The target is the LYR motif containing domain-containing protein from Mesangiospermae.

Target sequence: MRGGLIWATADDLAKNRGRVLSLYRQILRSLNSPALPFSLAVRLQKKAEVRAMFMLGSEEQSLHNIQDLIDAAEYSLSVLRKGEIP

Starting nanobody, numbered sequentially along its chain: QVQLQESGGGLVQPGSSLRLSCAASGFFFGQRAMHWVRQAPGKGPEWVSSITAVASETNYATSVKGRFSISRDNPSKTLYLQMNSLRPEDSAVYYCARDFGTGFLPSPSWIDYRGQGTQVTVSS

Here is the predicted structure of the unmutated complex.
């Protein structure tokens, strides 16, 4: 499975994909919180958007781009948990 | 690494239209919300518009609503701002900017990268 000269091994990519999937699930769970100022329709739309975005990232081969996504997802999760929607 | 390059600015008369473009590279463009921000000389930056990663939602500052239209083409990694009915107070350097978070929840107060800008001057 591994490409010989690439910067990241298959193990590195799998580990970071696992972190992305964990963050994805936590974001989806947090979108269900009644504390958020979202109607049901908006909530379902945001969940569909999150699913679409994370499906696109599942094929990423660049460790840098995956780590960039992890940082962005951690920030977005923190915003959802605080309930301070801009 | 992350690069945002704006183009399409110029000197135009009041009432004219311009279309700004922003070429993005070095990140997953389709997973990030994007913004346009402008800055006139001697003034602080002003948020103009934002768009979600999948273009499901667009928002505008009151000063430009109805005249400006934000759009994106994710396959070409390009952000656009169509500016119609330009006024002298629209004169500024316009910046393409990337949202700090994921693209379903734009936060105009949290921009992590912006380009070098493109000058728009509206003058009779």
């Amino acid at each position: 499975m591994r490409g010989g000269l690439i910067w990241a091994t298959a193990d590195d990519l799998a580990k970071n994909r696992g972190r992305v999937l964990s963050l994805y699930r936590q974001i989806l769970r947090s979108l269900n919180s009644p504390a958020l100022p979202f109607s049901l329709a908006v909530r379902l739309q945001k969940k569909a958007e999150v699913r679409a975005m994370f499906m696109l990232g599942s094929e990423e081969q660049s460790l840098h781009n995956i780590q960039d996504l992890i940082d962005a997802a951690e920030y977005s999760l923190s915003v959802l948990r605080k309930g301070e929607i801009p | 690494q992350v690069q945002l390059q704006e183009s399409g600015g110029g000197l135009v008369q009041p009432g004219s239209s311009l279309r700004l473009s922003c070429a993005a590279s070095g990140f997953f463009f389709g997973q990030r919300a994007m913004h346009w921000v402008r800055q006139a000389p001697g003034k602080g930056p002003e948020w103009v518009s934002s768009i979600t990663a999948v273009a499901s939602e667009t928002n505008y500052a009151t000063s430009v609503k109805g005249r400006f239209s934000i759009s994106r083409d994710n396959p070409s990694k390009t952000l656009y701002l169509q500016m119609n009915s330009l006024r002298p107070e629209d004169s500024a350097v316009y910046y393409c900017a990337r949202d700090f978070g994921t693209g379903f929840l734009p936060s105009p107060s949290w921009i992590d990268y912006r380009g070098q800008g493109t000058q728009v001057t509206v003058s009779s």

All structures and binding effects here are computed rather than measured, and may be mistaken.

## T102L

What happens when leucine replaces threonine in the binder's CDR3? T102L is predicted to be advantageous and becomes the running best. Threonine lies against target A72 and A73 and hydrogen-bonds to S76. Leucine gives up the side-chain bond, keeps a backbone bond to S76, and also reaches target M53 and F54. Covering this nonpolar patch probably outweighs the lost bond.

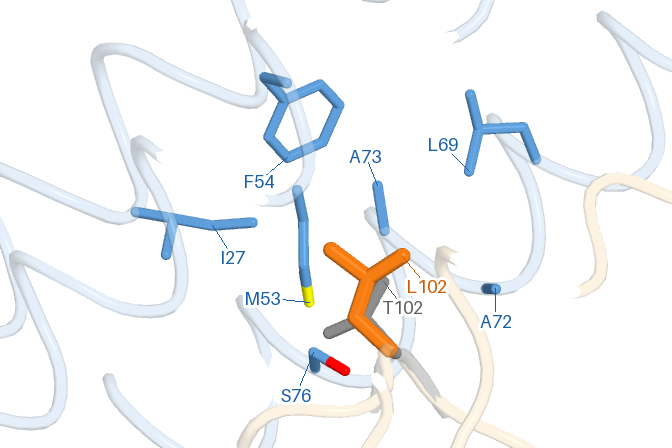
T102L is shown with the old side chain in gray, the new one in orange, and target residues including M53, F54, A72 and S76 in blue. Throughout, dashed lines are the polar contacts of just the one model drawn; the text follows the consensus of the predictions, so the two can differ.

## F100R

How does a charged side chain fare in place of a CDR3 ring? With F100R the modelled interface improves, and the mutation joins T102L in the running best. Both side chains rest against target Y75, while binder R32 and L102 lose some packing, so the contacts do not explain the gain. Arginine may suit a partly exposed site near the acidic target D71, though no salt bridge appears.

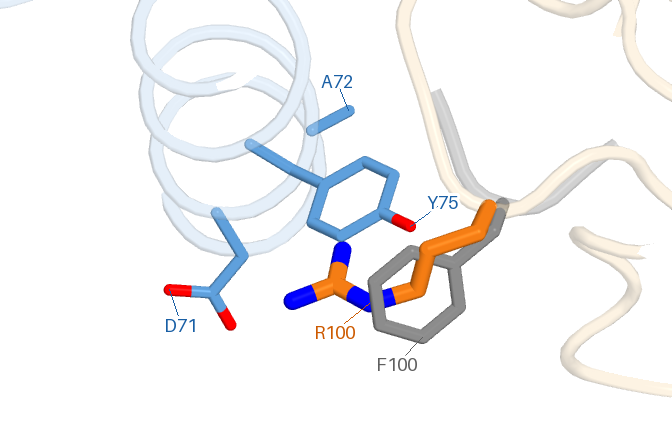
F100R is shown with target D71, A72 and Y75.

## F28Y

Does adding a hydroxyl to a CDR1 ring matter? F28Y is predicted to be tolerated, without benefit, and is not kept. Phenylalanine touches target L56 and E60, whereas tyrosine hydrogen-bonds to the E60 backbone and trades L56 for N65, I66 and L69. Touching more of the target does not by itself make a better design.

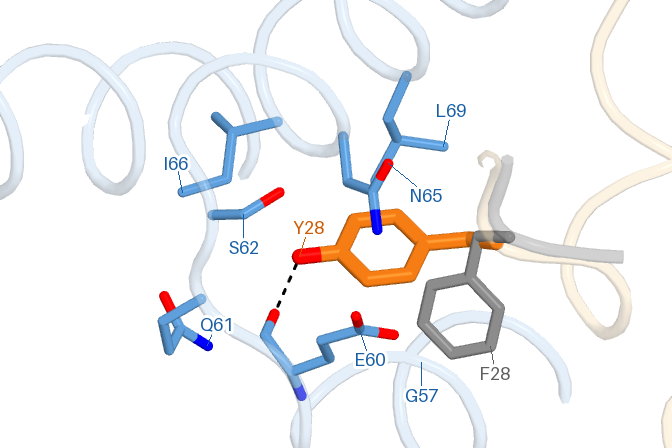
F28Y is shown with target E60, N65, I66 and L69.

## G101D

What if a CDR3 glycine becomes aspartate? G101D is computed to be strongly unfavorable and is discarded. Glycine only grazes target A72, Y75 and S76. Aspartate meets Y75 and hydrogen-bonds to S76, but binder W110 loses Y75 and binder L105 shifts from target I85 to V79. Pressing a charge against this helix likely costs more than the bond repays.

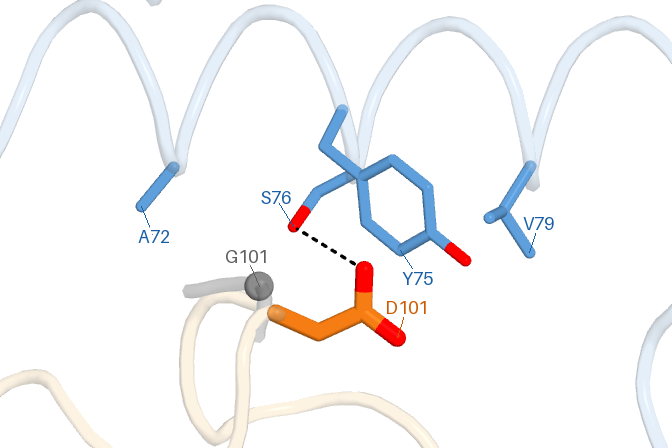
G101D is shown with target A72, Y75, S76 and V79.

## L105R

How does arginine do farther along CDR3? The modelled interface deteriorates with L105R, so leucine stays. Leucine contacts target I85; arginine keeps that contact, adds P86 and hydrogen-bonds to its backbone. These loop residues have nonpolar side chains and offer no complementary charge, which may explain the preference for leucine.

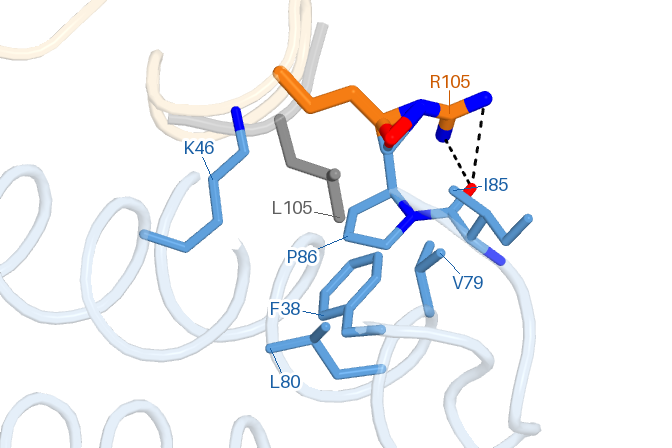
L105R is shown with target V79, L80, I85 and P86.

## G103W

What follows when the smallest residue in CDR3 gives way to the largest? G103W is predicted to be severely damaging and is dropped. Glycine makes only slight contact with target M53. Tryptophan reaches target I27, V50, S76 and L80, a site already used by binder F104, which loses I27 and both its packing and backbone bond with K46. The rings appear to compete for space.

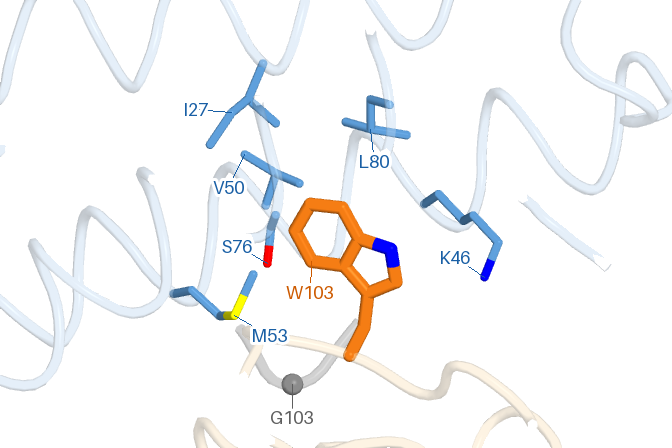
G103W is shown with target I27, K46, V50, S76 and L80.

## Q31M

What does methionine do in place of a CDR1 glutamine? Q31M is computed to be neutral, leaving the running best unchanged. Glutamine lies against target M53 and L69 and hydrogen-bonds to the M53 backbone. Methionine loses that bond but keeps both neighbors and adds target G57, so nonpolar contact may roughly offset the loss.

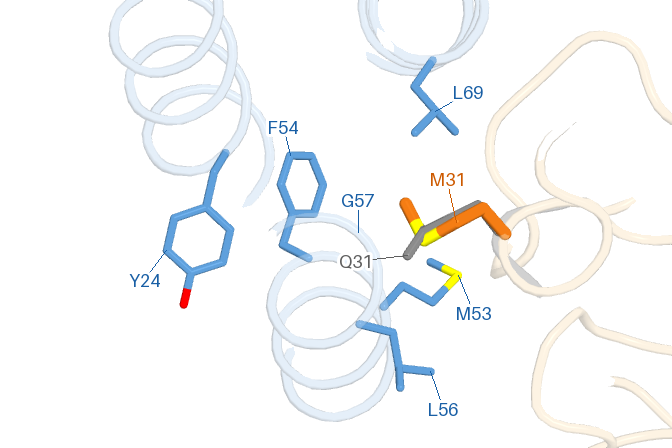
Q31M is shown with target M53, G57 and L69.

## A53I

How does CDR2 respond to a bulkier side chain? A53I is disfavored by the calculation and is not kept. Binder A53 only brushes target M53, while isoleucine presses against both M53 and E49. However, binder S56 loses its hydrogen bond to target E49, and binder E57 its salt bridge with target K46. The added bulk seems to displace these polar pairs.

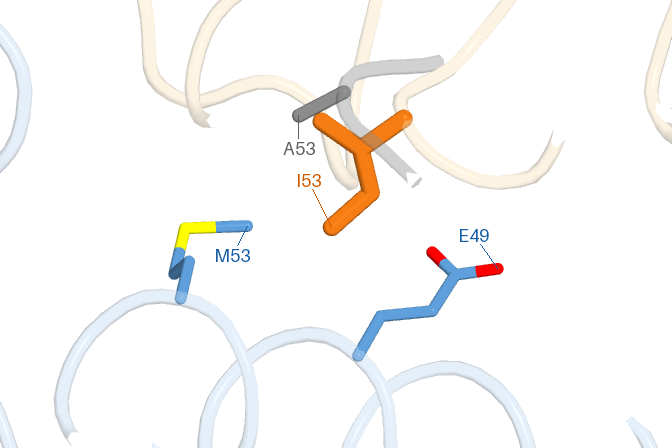
A53I is shown with target E49 and M53.

## G26Y

Does a ring at the start of CDR1 make a difference? G26Y is predicted to be tolerated, but the running best keeps glycine. Either residue has only glancing contact with target H64 and N65, so the ring apparently finds nothing to bury itself against.

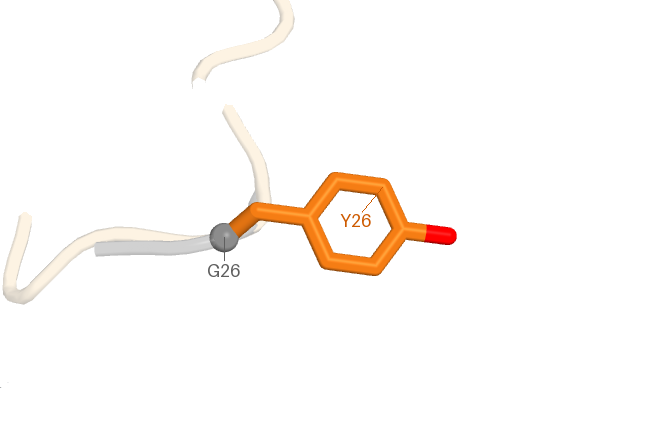
G26Y is shown with no target residue close enough to be drawn.

## F28R

What comes of exchanging a CDR1 ring for a positive charge? With F28R the modelled interface is about as good as before, and the mutant is set aside. Packing against target L56 and E60 gives way to a salt bridge with E60, and binder Q31 loses target L69. The gain and losses may cancel.

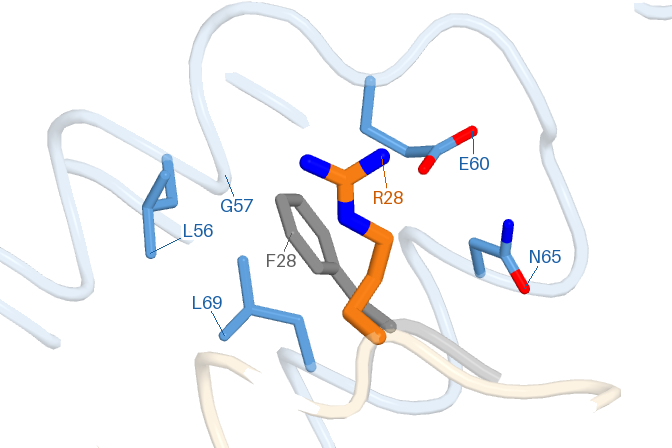
F28R is shown with target L56, E60 and L69.

## W110Y

Does ring size matter late in CDR3? The calculation finds little difference for W110Y, so tryptophan remains. Tryptophan spans target Y75 and V79, while tyrosine touches only Y75. This suggests that the aromatic contact with Y75 is the more useful part.

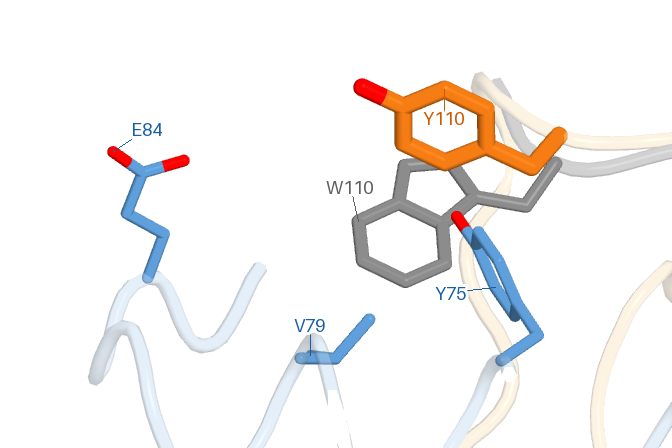
W110Y is shown with target Y75, V79 and E84.

## G26S

What about a small polar residue at the start of CDR1? G26S is computed to be neutral and is not carried forward. Serine, like glycine, merely skims target H64 and N65. Elsewhere binder L105 picks up target P86, with no evident benefit.

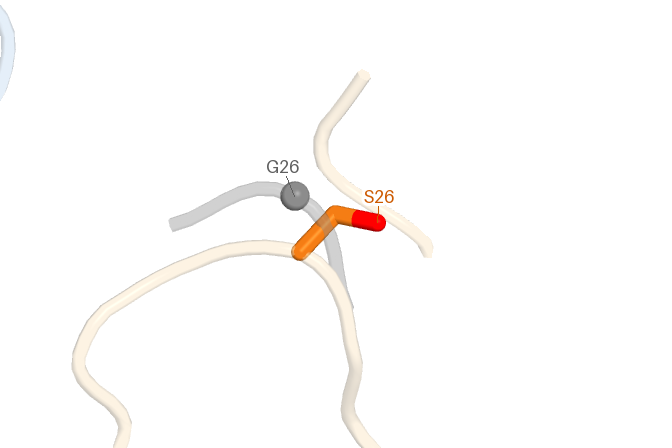
G26S is shown without target residues, as none lies close enough.

## G26K

And a long, charged side chain at the same position? G26K is predicted to be tolerated, and the running best again stands. Lysine remains at the fringe of target H64 and N65. Indifference to aromatic, polar and charged replacements suggests that side chains here mostly face solvent.

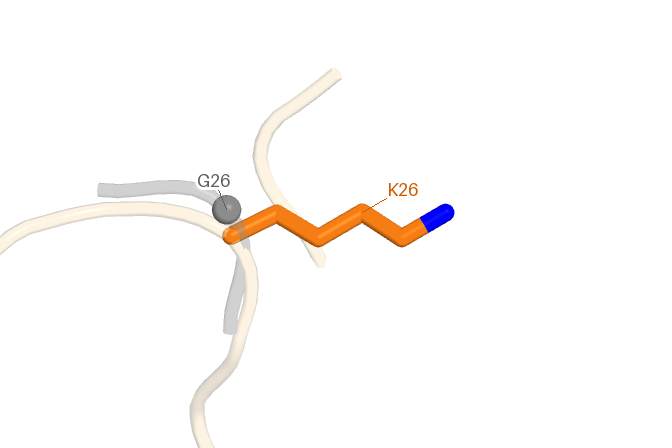
G26K is shown with no target residue within drawing range.

## F27H

How does a more polar ring fare next door in CDR1? F27H is neither favored nor disfavored by the calculation, and is not kept. Phenylalanine has only marginal contact with target N65 and D68, and histidine has no lasting contact at all. There was probably little to lose.

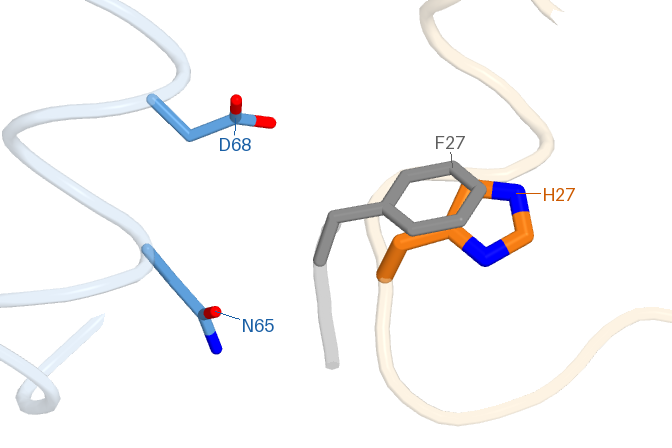
F27H is shown with target N65 and D68.

## F104P

What does proline do in the middle of CDR3? F104P is predicted to be damaging, so phenylalanine stays. The aromatic ring sits among target I27, L31, K46, V50, M53, S76 and L80. Proline keeps the backbone bond to K46 but rests only against E49, V50 and M53, and binder Q31, V54 and L105 also lose interactions. It is probably too short to fill this largely hydrophobic pocket.

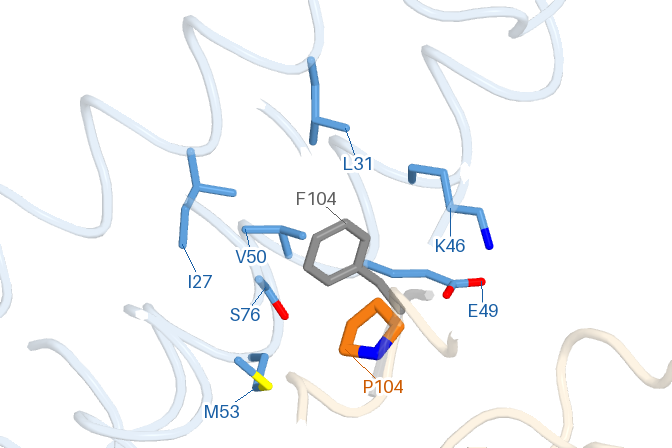
F104P is shown with target I27, L31, K46, V50 and M53.

## Q31I

What if the CDR1 glutamine becomes a branched hydrophobic residue? Q31I is computed to be strongly favorable and enters the running best. Isoleucine keeps target M53 and L69 as neighbors without glutamine's hydrogen bond. Binder F28 gains target G57 and D68, including a backbone bond to D68, although binder F104 loses target I27 and L80. Since methionine was neutral, hydrophobicity alone is an unlikely cause; isoleucine's compact, branched shape may seat CDR1 better.

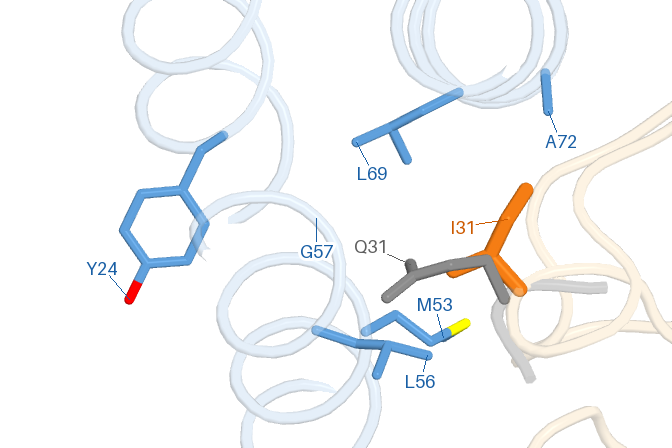
Q31I is shown with target M53, G57 and L69.

## R100P

How does proline compare with arginine early in CDR3? The modelled interface deteriorates with R100P, and arginine is retained. Both touch target Y75, but binder A53 loses target M53, and binder L105 and S107 lose target P86. These distant losses suggest that proline's constrained backbone alters how the loop sits.

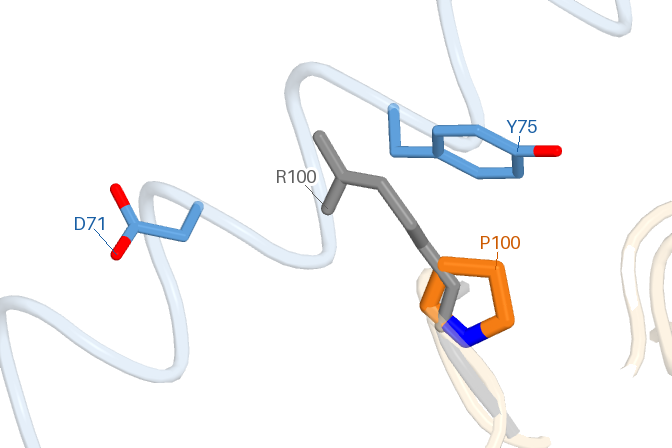
R100P is shown with target D71 and Y75.

## R32H

What happens when histidine replaces a CDR1 arginine? R32H is predicted to be tolerated but brings no gain, so it is not adopted. Arginine forms a salt bridge with target D68 and touches A72, while histidine lies against D68 and hydrogen-bonds to it. A polar partner may be enough here, perhaps because binder R98 also pairs with D68.

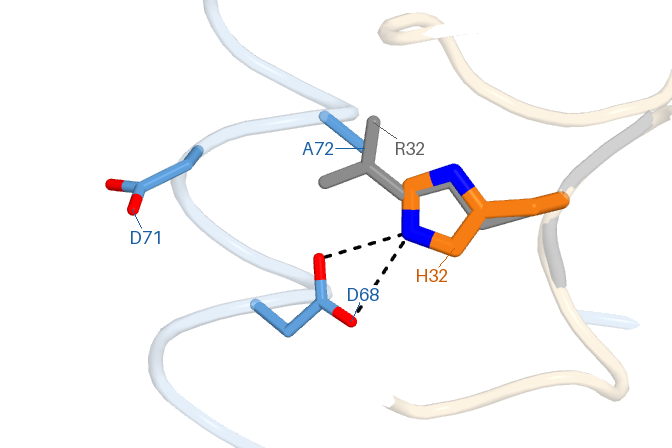
R32H is shown with target D68, D71 and A72.

## The overall best

The best design in the series carries T102L, F100R and Q31I. It is strongly favored over the start by the calculation, and its interface is predicted with confidence.

Final sequence: QVQLQESGGGLVQPGSSLRLSCAASGFFFGIRAMHWVRQAPGKGPEWVSSITAVASETNYATSVKGRFSISRDNPSKTLYLQMNSLRPEDSAVYYCARDRGLGFLPSPSWIDYRGQGTQVTVSS

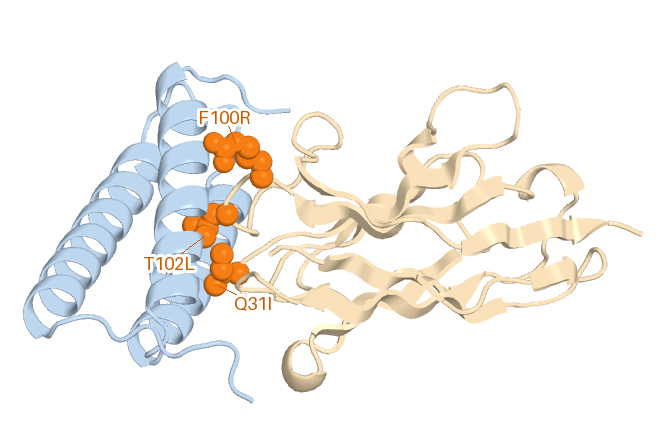
The final complex is shown with the target in pale blue, the binder in pale orange, and the side chains changed by Q31I, F100R and T102L as orange spheres.

## What this target wants

The predictions favor a hydrophobic center built around target M53. Binder L102 covers target M53, F54 and A72, binder I31 meets M53 and L69, and binder F104 lies against K46, V50 and M53. Shape appears to matter along with hydrophobicity, since isoleucine outperforms methionine at binder position 31.

Around this center, the favored design pairs binder R32 and R98 with target D68, binder S56 with target E49, and binder E57 with target K46. Beside target Y75, arginine is preferred to phenylalanine or proline at binder position 100, and either tryptophan or tyrosine serves at 110. Binder positions 26, 27, 28 and 32 accept the replacements tried without predicted gain.

The predictions favor keeping binder G101 and G103, where aspartate and tryptophan, respectively, are the most damaging mutations. They also argue against isoleucine at binder position 53, arginine at 105, and proline at 100 or 104. A new contact is best judged together with what its neighbors lose.